Antibody swaps at the surface of sulfurtransferase TusA

The target is sulfurtransferase TusA: MTENQDTVLDVTGLTCPLPVLRAQKRLRELSPGVILRVLATDPIAAIDFPHFCHESGHELLESTKEDKILIFRIKCRSEKI

The starting antibody Fv, numbered sequentially along each chain, is: VH: QVQLVQSGAEVKKPGSSVKVSCKASGGNFKNFLISWVRQAPGQGLEWMGWIIPINSDTNYAQKFQGRVIITADESSNTAYMELNSLKSEDTAVYYCAKVGSYYLLLSLGSGTHALYIWGQGTMVTVSS VL: DIVLTQTPLSLPVSLGDQASISCRSSQSLVDGDGYSILHWYLQKPGQSPKLLIYKTSNRASGVPDRFSGSGSGTDFTLKISRVEAEDLGVYFCSQTDSSPRETFGAGTKLELK

A model of the two together, with the target as the first chain:
């Protein structure tokens, strides 16, 4: 159910800082409360996305790894900074 | 500020193992990427591997695969590098180092893959 | 798999000289899209290495503007506009690939004539 409702961003094959920069750009386009599902392969994304969410105010709902794919679910914040 | 303090010098016999510690202070240790690099006397730098403590992900250089084990203990903010089956050519200074801050890198990617903060080094001498 | 070749291996200078150190990669290094990134470190005698330049041309915090990095593809250069005593030591180029794995050049010793 939740997977079918997520907006997907595929940043596999990209390395820091591109996954976070692409996620930041995409989140600016989304309405508050929309969930962005990010797929990444750079191991550093496991560090970058929690930091990005903390700094930006977007809510990190999930951070998981399946094989070599890192998966982040990020809820778009309702408040501009 | 983030600092990395390593364990003291060791003298080892061939065939034995060594475990070097790297204690972090400052910052949030589980969010680090800690890399291990060694330097034989009079020689250049040689990357051994890294660990990301938050998910225990590791990557080892092919030369050391099967002989090196890199671990982290979040409760003590300490990373460890264990090298097994020591030989005389393993005599070197062993460094731990942290990849740069990700907060500063969102717009430019600066320092993300660079080794920004280094420990003081641990001399390991392997001799019979 | 990537080999970094530094030249020269030893660079004798007088204080105040301009110095130039070359790093050549066996494969093209491409910034920004999942390809390798080149960095420079200085190791002074008896000390740990310290980051000087990251991502080809960006100075690390506290590094004087007399240090500059440049290059693209396979050829990279570190320049020191006026060498000071504190600049003496061994300079290493390094690259980080998408894994990220690191490789280092053999080093260039900057020393007084």
């Amino acid at each position: 159910m939740t997977e079918n409702q997520d907006t997907v961003l595929d940043v596999t094959g990209l390395t820091c800082p591109l996954p976070v920069l692409r996620a930041q750009k995409r989140l600016r386009e989304l309405s508050p409360g929309v969930i962005l599902r990010v797929l990444a392969t750079d191991p550093i994304a496991a560090i970058d996305f929690p930091h990005f969410c903390h700094e930006s105010g977007h809510e990190l709902l999930e951070s998981t790894k399946e094989d070599k794919i890192l998966i982040f679910r990020i809820k778009c914040r309702s408040e501009k900074i | 500020q983030v600092q990395l303090v390593q364990s003291g010098a060791e003298v080892k016999k061939p065939g034995s193992s060594v475990k070097v510690s790297c204690k972090a202070s400052g910052g949030n240790f589980k969010n680090f990427l800690i890399s291990w690099v060694r330097q034989a006397p009079g020689q250049g730098l040689e990357w051994m591997g890294w660990i990301i403590p938050i998910n225990s992900d590791t990557n080892y250089a092919q030369k050391f695969q099967g002989r090196v084990i890199i671990t982290a203990d979040e409760s003590s903010n300490t990373a460890y590098m264990e090298l097994n089956s020591l030989k005389s050519e393993d005599t070197a200074v062993y460094y731990c180092a942290k990849v740069g801050s990700y907060y500063l890198l969102l717009s430019l990617g600066s320092g993300t893959h660079a080794l920004y903060i280094w420990g003081q080094g641990t001399m390991v001498t392997v001799s019979s | 798999d990537i080999v970094l070749t530094q030249t020269p291996l030893s660079l004798p200078v007088s204080l105040g000289d301009q110095a130039s150190i070359s790093c050549r990669s066996s494969q093209s290094l491409v910034d920004g899209d999942g390809y390798s990134i080149l960095h420079w470190y200085l190791q002074k005698p008896g000390q740990s290495p310290k980051l000087l330049i990251y991502k080809t041309s960006n100075r690390a915090s506290g590094v004087p503007d007399r240090f500059s990095g440049s290059g693209s593809g396979t050829d990279f250069t570190l320049k020191i506009s006026r060498v000071e005593a504190e600049d003496l030591g061994v300079y290493f180029c390094s690259q980080t690939d998408s894994s990220p794995r690191e490789t280092f050049g053999a080093g260039t010793k900057l020393e007084l004539k």

All structures and outcomes here are model predictions, and none comes from an experiment.

1. Light-chain G32->S is predicted to be neutral. This CDR-L1 glycine only grazes target L18, and the serine finds no lasting partner. With so little contact to lose and none gained, the starting design remains the baseline.

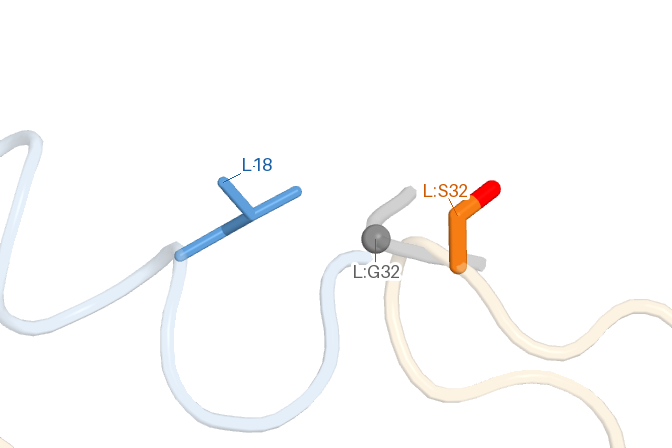
Light-chain G32->S beside target L18, with the old side chain in gray, the new one in orange and target residues in blue. In every panel, a dashed line is a polar contact in that particular model; the description keeps to bonds found in a majority of the models.

2. Heavy-chain I52->P is predicted to be deleterious. In the baseline, this CDR-H2 isoleucine lies against target P43 and I47, a nonpolar helical patch. The mutant cannot be placed with confidence, so its contacts are unknown. Proline has less reach and constrains the backbone, and either could spoil the fit. We keep I52.

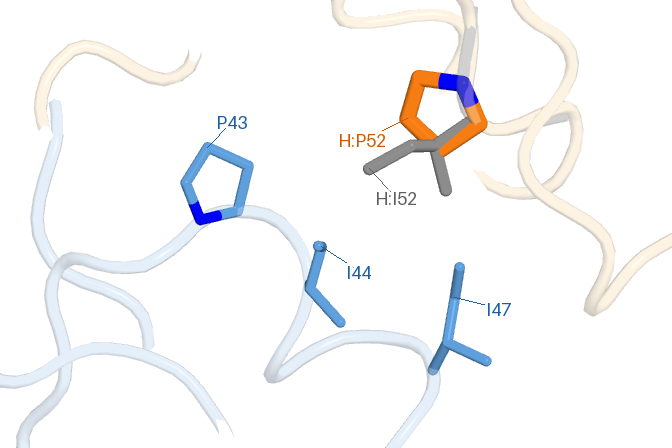
Heavy-chain I52->P laid onto the earlier pose, with target P43, I44 and I47.

3. Light-chain D33->N comes out neutral in the prediction. The CDR-L1 aspartate rests against target L18, whereas the asparagine holds no steady contact. Across the interface, heavy-chain N31 also loses its hydrogen bond and packing with target H51. The contacts do not explain why these losses cost so little. The baseline is unchanged.

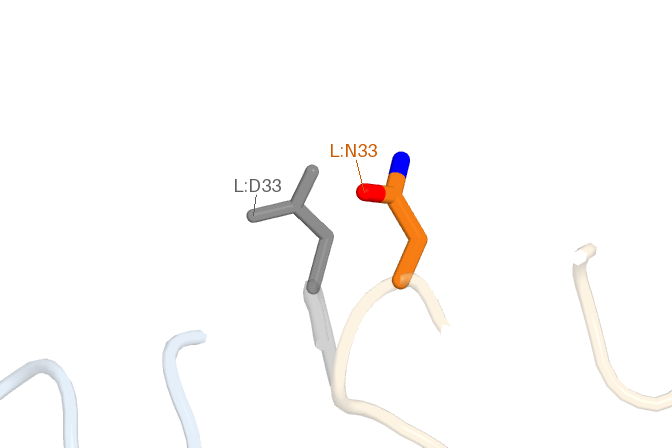
Light-chain D33->N, with the old binder laid onto the new pose and no target residue near enough to draw.

4. Heavy-chain H113->R is predicted to be beneficial. Both side chains pack against target I44 from CDR-H3, but the pose shifts: heavy-chain N31 lets go of target H51, and heavy-chain T112 leaves target C16. No new contact accounts for the gain, though a long, positively charged side chain plausibly suits a spot next to target D42. This mutant becomes the baseline.

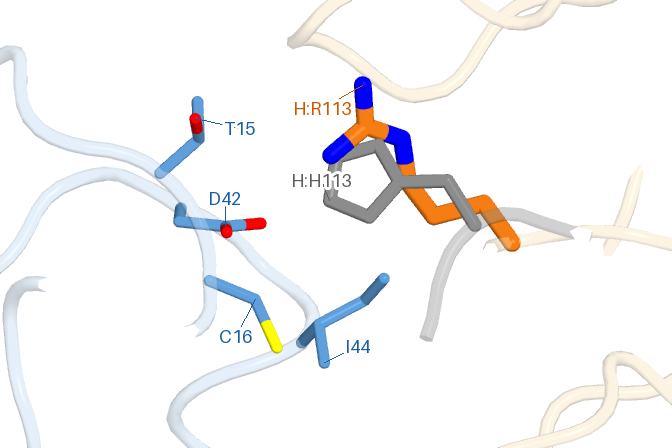
Heavy-chain H113->R with target T15, C16, D42 and I44.

5. For heavy-chain N31->R, the predicted effect is beneficial. In the shifted pose, the CDR-H1 asparagine merely brushes target I47, while arginine reaches far enough to pack on target P50. Heavy-chain R113 now forms a salt bridge with target D42, although light-chain P100 comes off target I44. The gain may reflect both the added reach and a better-seated CDR-H3. R31 joins the baseline.

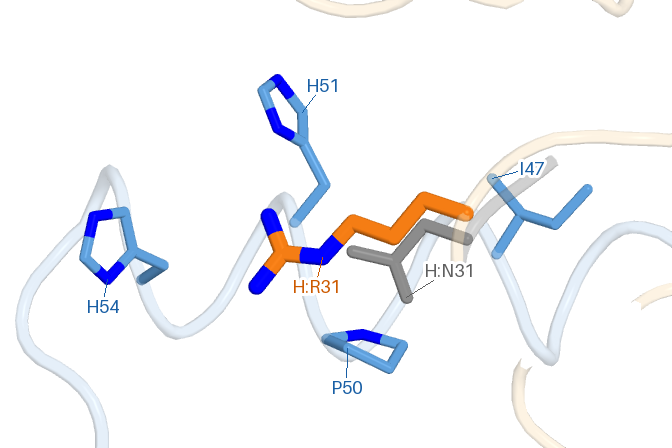
Heavy-chain N31->R with target I47, P50, H51 and H54.

6. Heavy-chain L33->V + I52->R + I54->L is predicted to be strongly deleterious. The original residues, in CDR-H1 and CDR-H2, cover a nonpolar stretch of target helix: L33 on I44, I52 on P43 and I47, and I54 on A46 and P50. The mutant has no reliable pose. Shortening one side chain, charging another and moving the branch of a third could each disturb that cover, so no single swap can be blamed. All three are dropped.

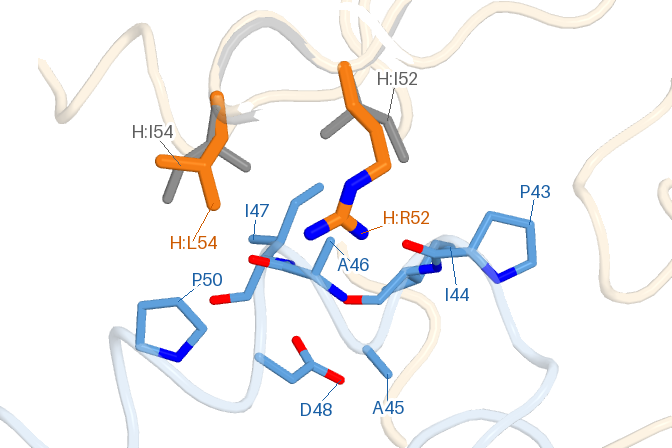
Heavy-chain I52->R and I54->L laid onto the earlier pose, with target residues including P43, A46, I47 and P50.

7. The prediction for light-chain S98->D is deleterious. This CDR-L3 serine sits at the edge of contact with target T15, D42 and P43. Aspartate packs against T15, and light-chain P100 gains contact with target P43, yet the design is worse off. A larger side chain may be awkward here, and a negative charge near target D42 could add to the cost. Serine stays.

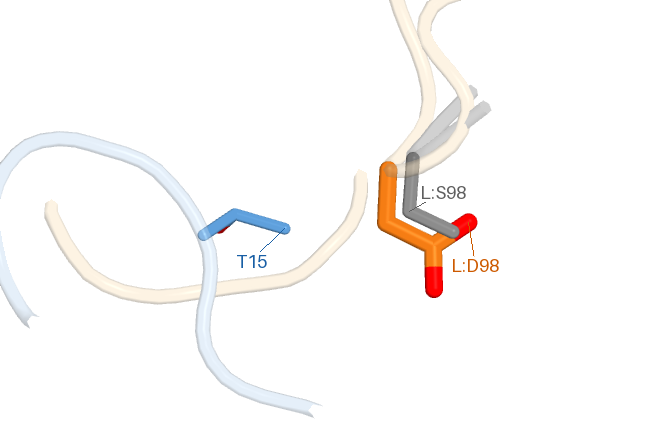
Light-chain S98->D beside target T15.

8. Heavy-chain K30->R + heavy-chain L104->G + light-chain D33->N is predicted to be beneficial. Heavy-chain position 30, in CDR-H1, has no steady contact before or after, and the glycine in CDR-H3 gives up only a glancing touch on target H51.

The visible change is in CDR-L1. Where light-chain D33 just skimmed target P17, N33 hydrogen-bonds to the backbone of target T15 and C16, makes a further hydrogen bond to T15, and packs on T15 and L18. Light-chain D31 also gains a hydrogen bond to target T15, and light-chain P100 settles on target P43. An amide can donate as well as accept hydrogen bonds, which suits an exposed loop backbone. Still, the same swap was neutral alone on the starting design, so it cannot take sole credit. All three enter the baseline.

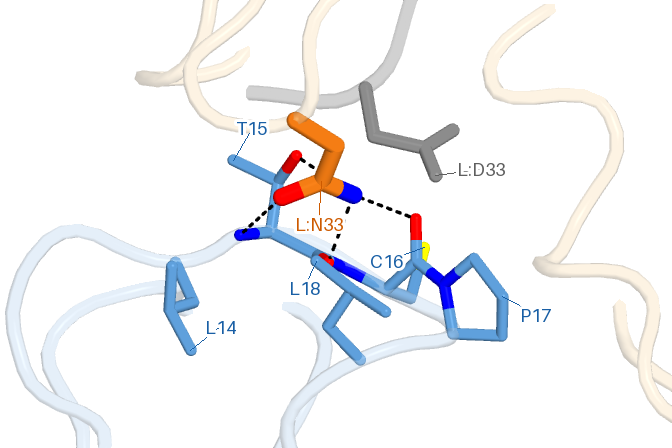
Light-chain D33->N with target L14, T15, C16, P17 and L18.

9. Heavy-chain S101->E + heavy-chain G109->L + light-chain D31->E has a deleterious predicted effect. Neither CDR-H3 position holds the target, before or after. In CDR-L1, glutamate fails to keep the aspartate's hydrogen bond to target T15. Light-chain N33 also loses the backbone of target C16, and light-chain P100 leaves target P43. The longer acid may be out of register with the loop, but the heavy-chain swaps could equally act by reshaping CDR-H3. None is kept.

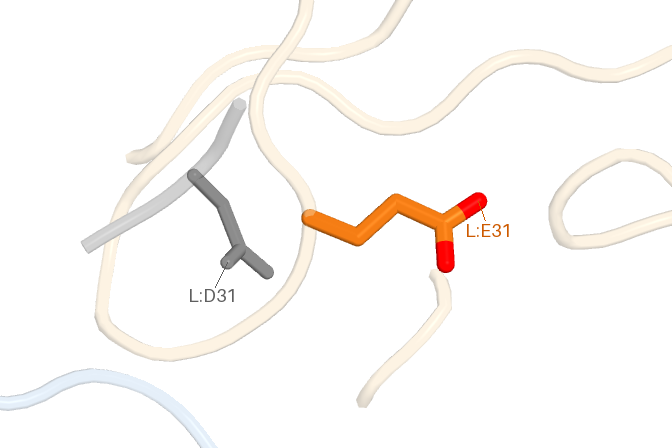
Light-chain D31->E, with the old binder laid onto the new pose and no target residue within drawing range.

10. Light-chain S98->I is predicted to be deleterious. Like the aspartate before it, isoleucine replaces the serine's light touches on target T15, D42 and P43 with packing on T15. Since an acidic and a nonpolar replacement both lose ground, size is a likelier common cause than charge. The baseline retains serine.

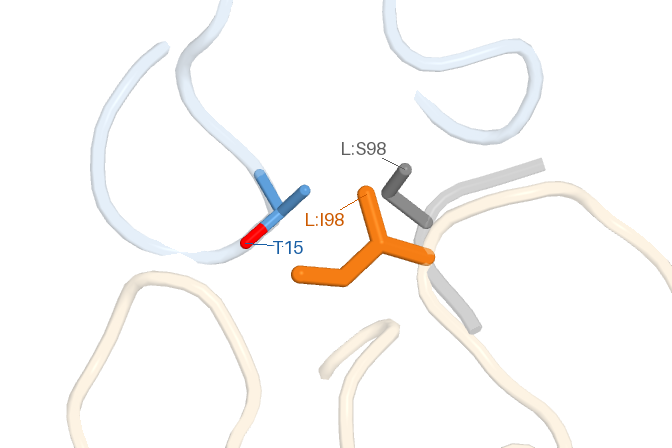
Light-chain S98->I beside target T15.

11. With light-chain N33->I, the prediction is deleterious. Isoleucine keeps the packing on target L18, but its side chain cannot make the asparagine's hydrogen bonds to target T15 and C16. The neighboring bond from light-chain D31 to target T15 goes too. In this pose, polar recognition of the loop appears to matter more than a greasier partner for L18. N33 remains.

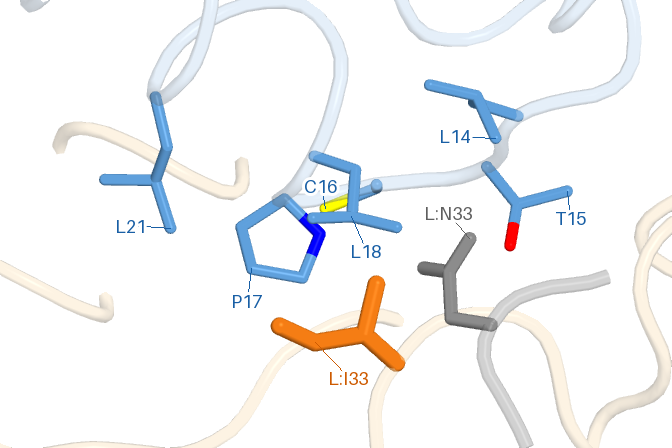
Light-chain N33->I with target residues including T15, C16, P17 and L18.

12. Heavy-chain R31->N, a return to the starting residue, is predicted to be strongly deleterious. Arginine's packing on target P50 gives way to faint contact with I47 and P50. The loss spreads: heavy-chain I52 comes off target I47, heavy-chain I54 off target A46, and light-chain N33 no longer packs on target T15. Together with mutant 5, this suggests that R31 helps seat the whole interface. We keep the arginine.

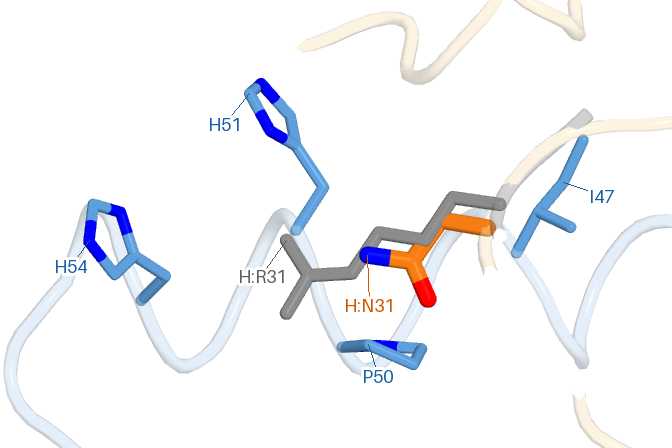
Heavy-chain R31->N with target I47, P50, H51 and H54.

13. For heavy-chain D57->F, the predicted outcome is strongly deleterious. The CDR-H2 aspartate forms a salt bridge with K65, on a target strand. Phenylalanine packs on target K65 and L70 but offers the lysine no countercharge. The new packing seems a poor exchange for the ion pair, and the swap is discarded.

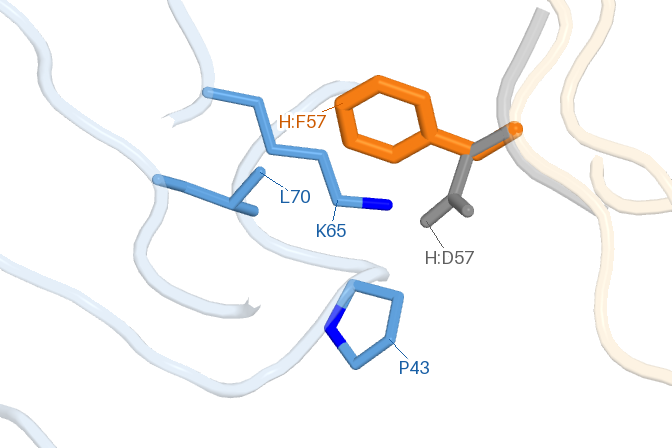
Heavy-chain D57->F with target P43, K65 and L70.

14. Heavy-chain D57->N is predicted to be deleterious. Asparagine has nearly the shape of aspartate without its charge, and the salt bridge dwindles to marginal contact with target P43 and K65. Light-chain N33 also loses its hydrogen bond to the backbone of target C16. That even this close mimic falls short points to the negative charge as what matters, so D57 stays.

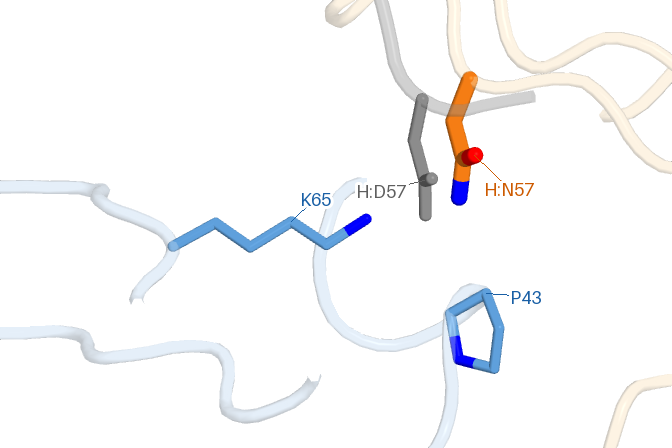
Heavy-chain D57->N with target P43 and K65.

15. Heavy-chain I52->M proves deleterious in the prediction. Methionine packs on the same target P43 and I47 as isoleucine, but contacts fall away elsewhere: heavy-chain I54 with target A46, light-chain N33 with the backbone of target C16, and light-chain P100 with target P43. Given the proline result too, being nonpolar seems insufficient, and isoleucine's compact, branched shape may be what positions its neighbors. The baseline stands.

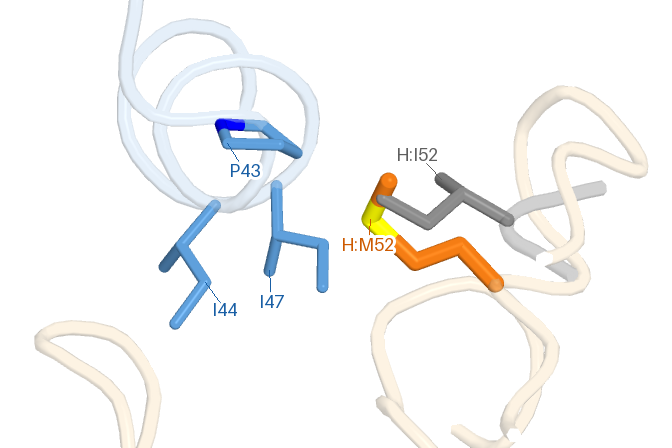
Heavy-chain I52->M with target P43, I44 and I47.

16. Heavy-chain S110->T is predicted to be neutral. This CDR-H3 serine skims target C16, and the threonine skims target P17 instead. An extra methyl group at the fringe of the interface appears to matter little, and the swap is not carried forward.

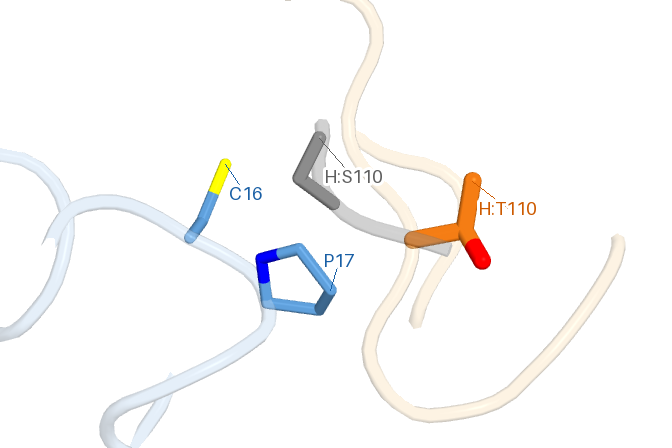
Heavy-chain S110->T with target C16 and P17.

The best design overall is mutant 8, carrying heavy-chain K30->R + N31->R + L104->G + H113->R and light-chain D33->N. It is predicted to be far better than the start, with moderate confidence in the modelled interface. Its sequence is: VH: QVQLVQSGAEVKKPGSSVKVSCKASGGNFRRFLISWVRQAPGQGLEWMGWIIPINSDTNYAQKFQGRVIITADESSNTAYMELNSLKSEDTAVYYCAKVGSYYGLLSLGSGTRALYIWGQGTMVTVSS VL: DIVLTQTPLSLPVSLGDQASISCRSSQSLVDGNGYSILHWYLQKPGQSPKLLIYKTSNRASGVPDRFSGSGSGTDFTLKISRVEAEDLGVYFCSQTDSSPRETFGAGTKLELK

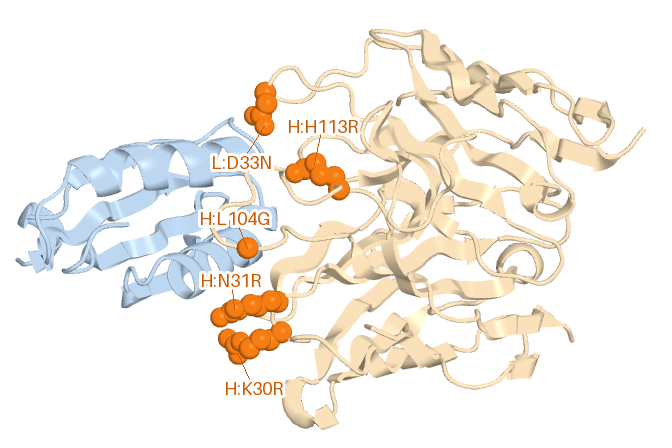
The whole final complex, with the target in pale blue, the binder in pale orange and the side chains that differ from the start as orange spheres.

What the predictions favor against TusA is close-fitting cover of the helical surface from P43 to P50, with polar anchors beside it. Heavy-chain L33, W50, I52 and I54 and light-chain P100 supply the nonpolar cover, with isoleucine preferred at heavy-chain position 52. The long side chain of heavy-chain R31 extends it to target P50. From CDR-H3, Y102 packs on target C16, P17 and D48, and L105 on target F52 and E55, though neither position was varied.

The favored anchors are an acid at heavy-chain position 57 for target K65, and an arginine at heavy-chain position 113 that pairs with target D42 while packing on T15, C16 and I44. The target loop at T15 and C16 is best met by short hydrogen-bonding side chains, as light-chain D31 and N33 provide.

The predictions argue against removing the charge at heavy-chain position 57, returning heavy-chain R31 to asparagine, reshaping heavy-chain I52, trading the amide of light-chain N33 for hydrocarbon, or enlarging light-chain S98. Small swaps at the fringe, as at light-chain G32 and heavy-chain S110, make little predicted difference.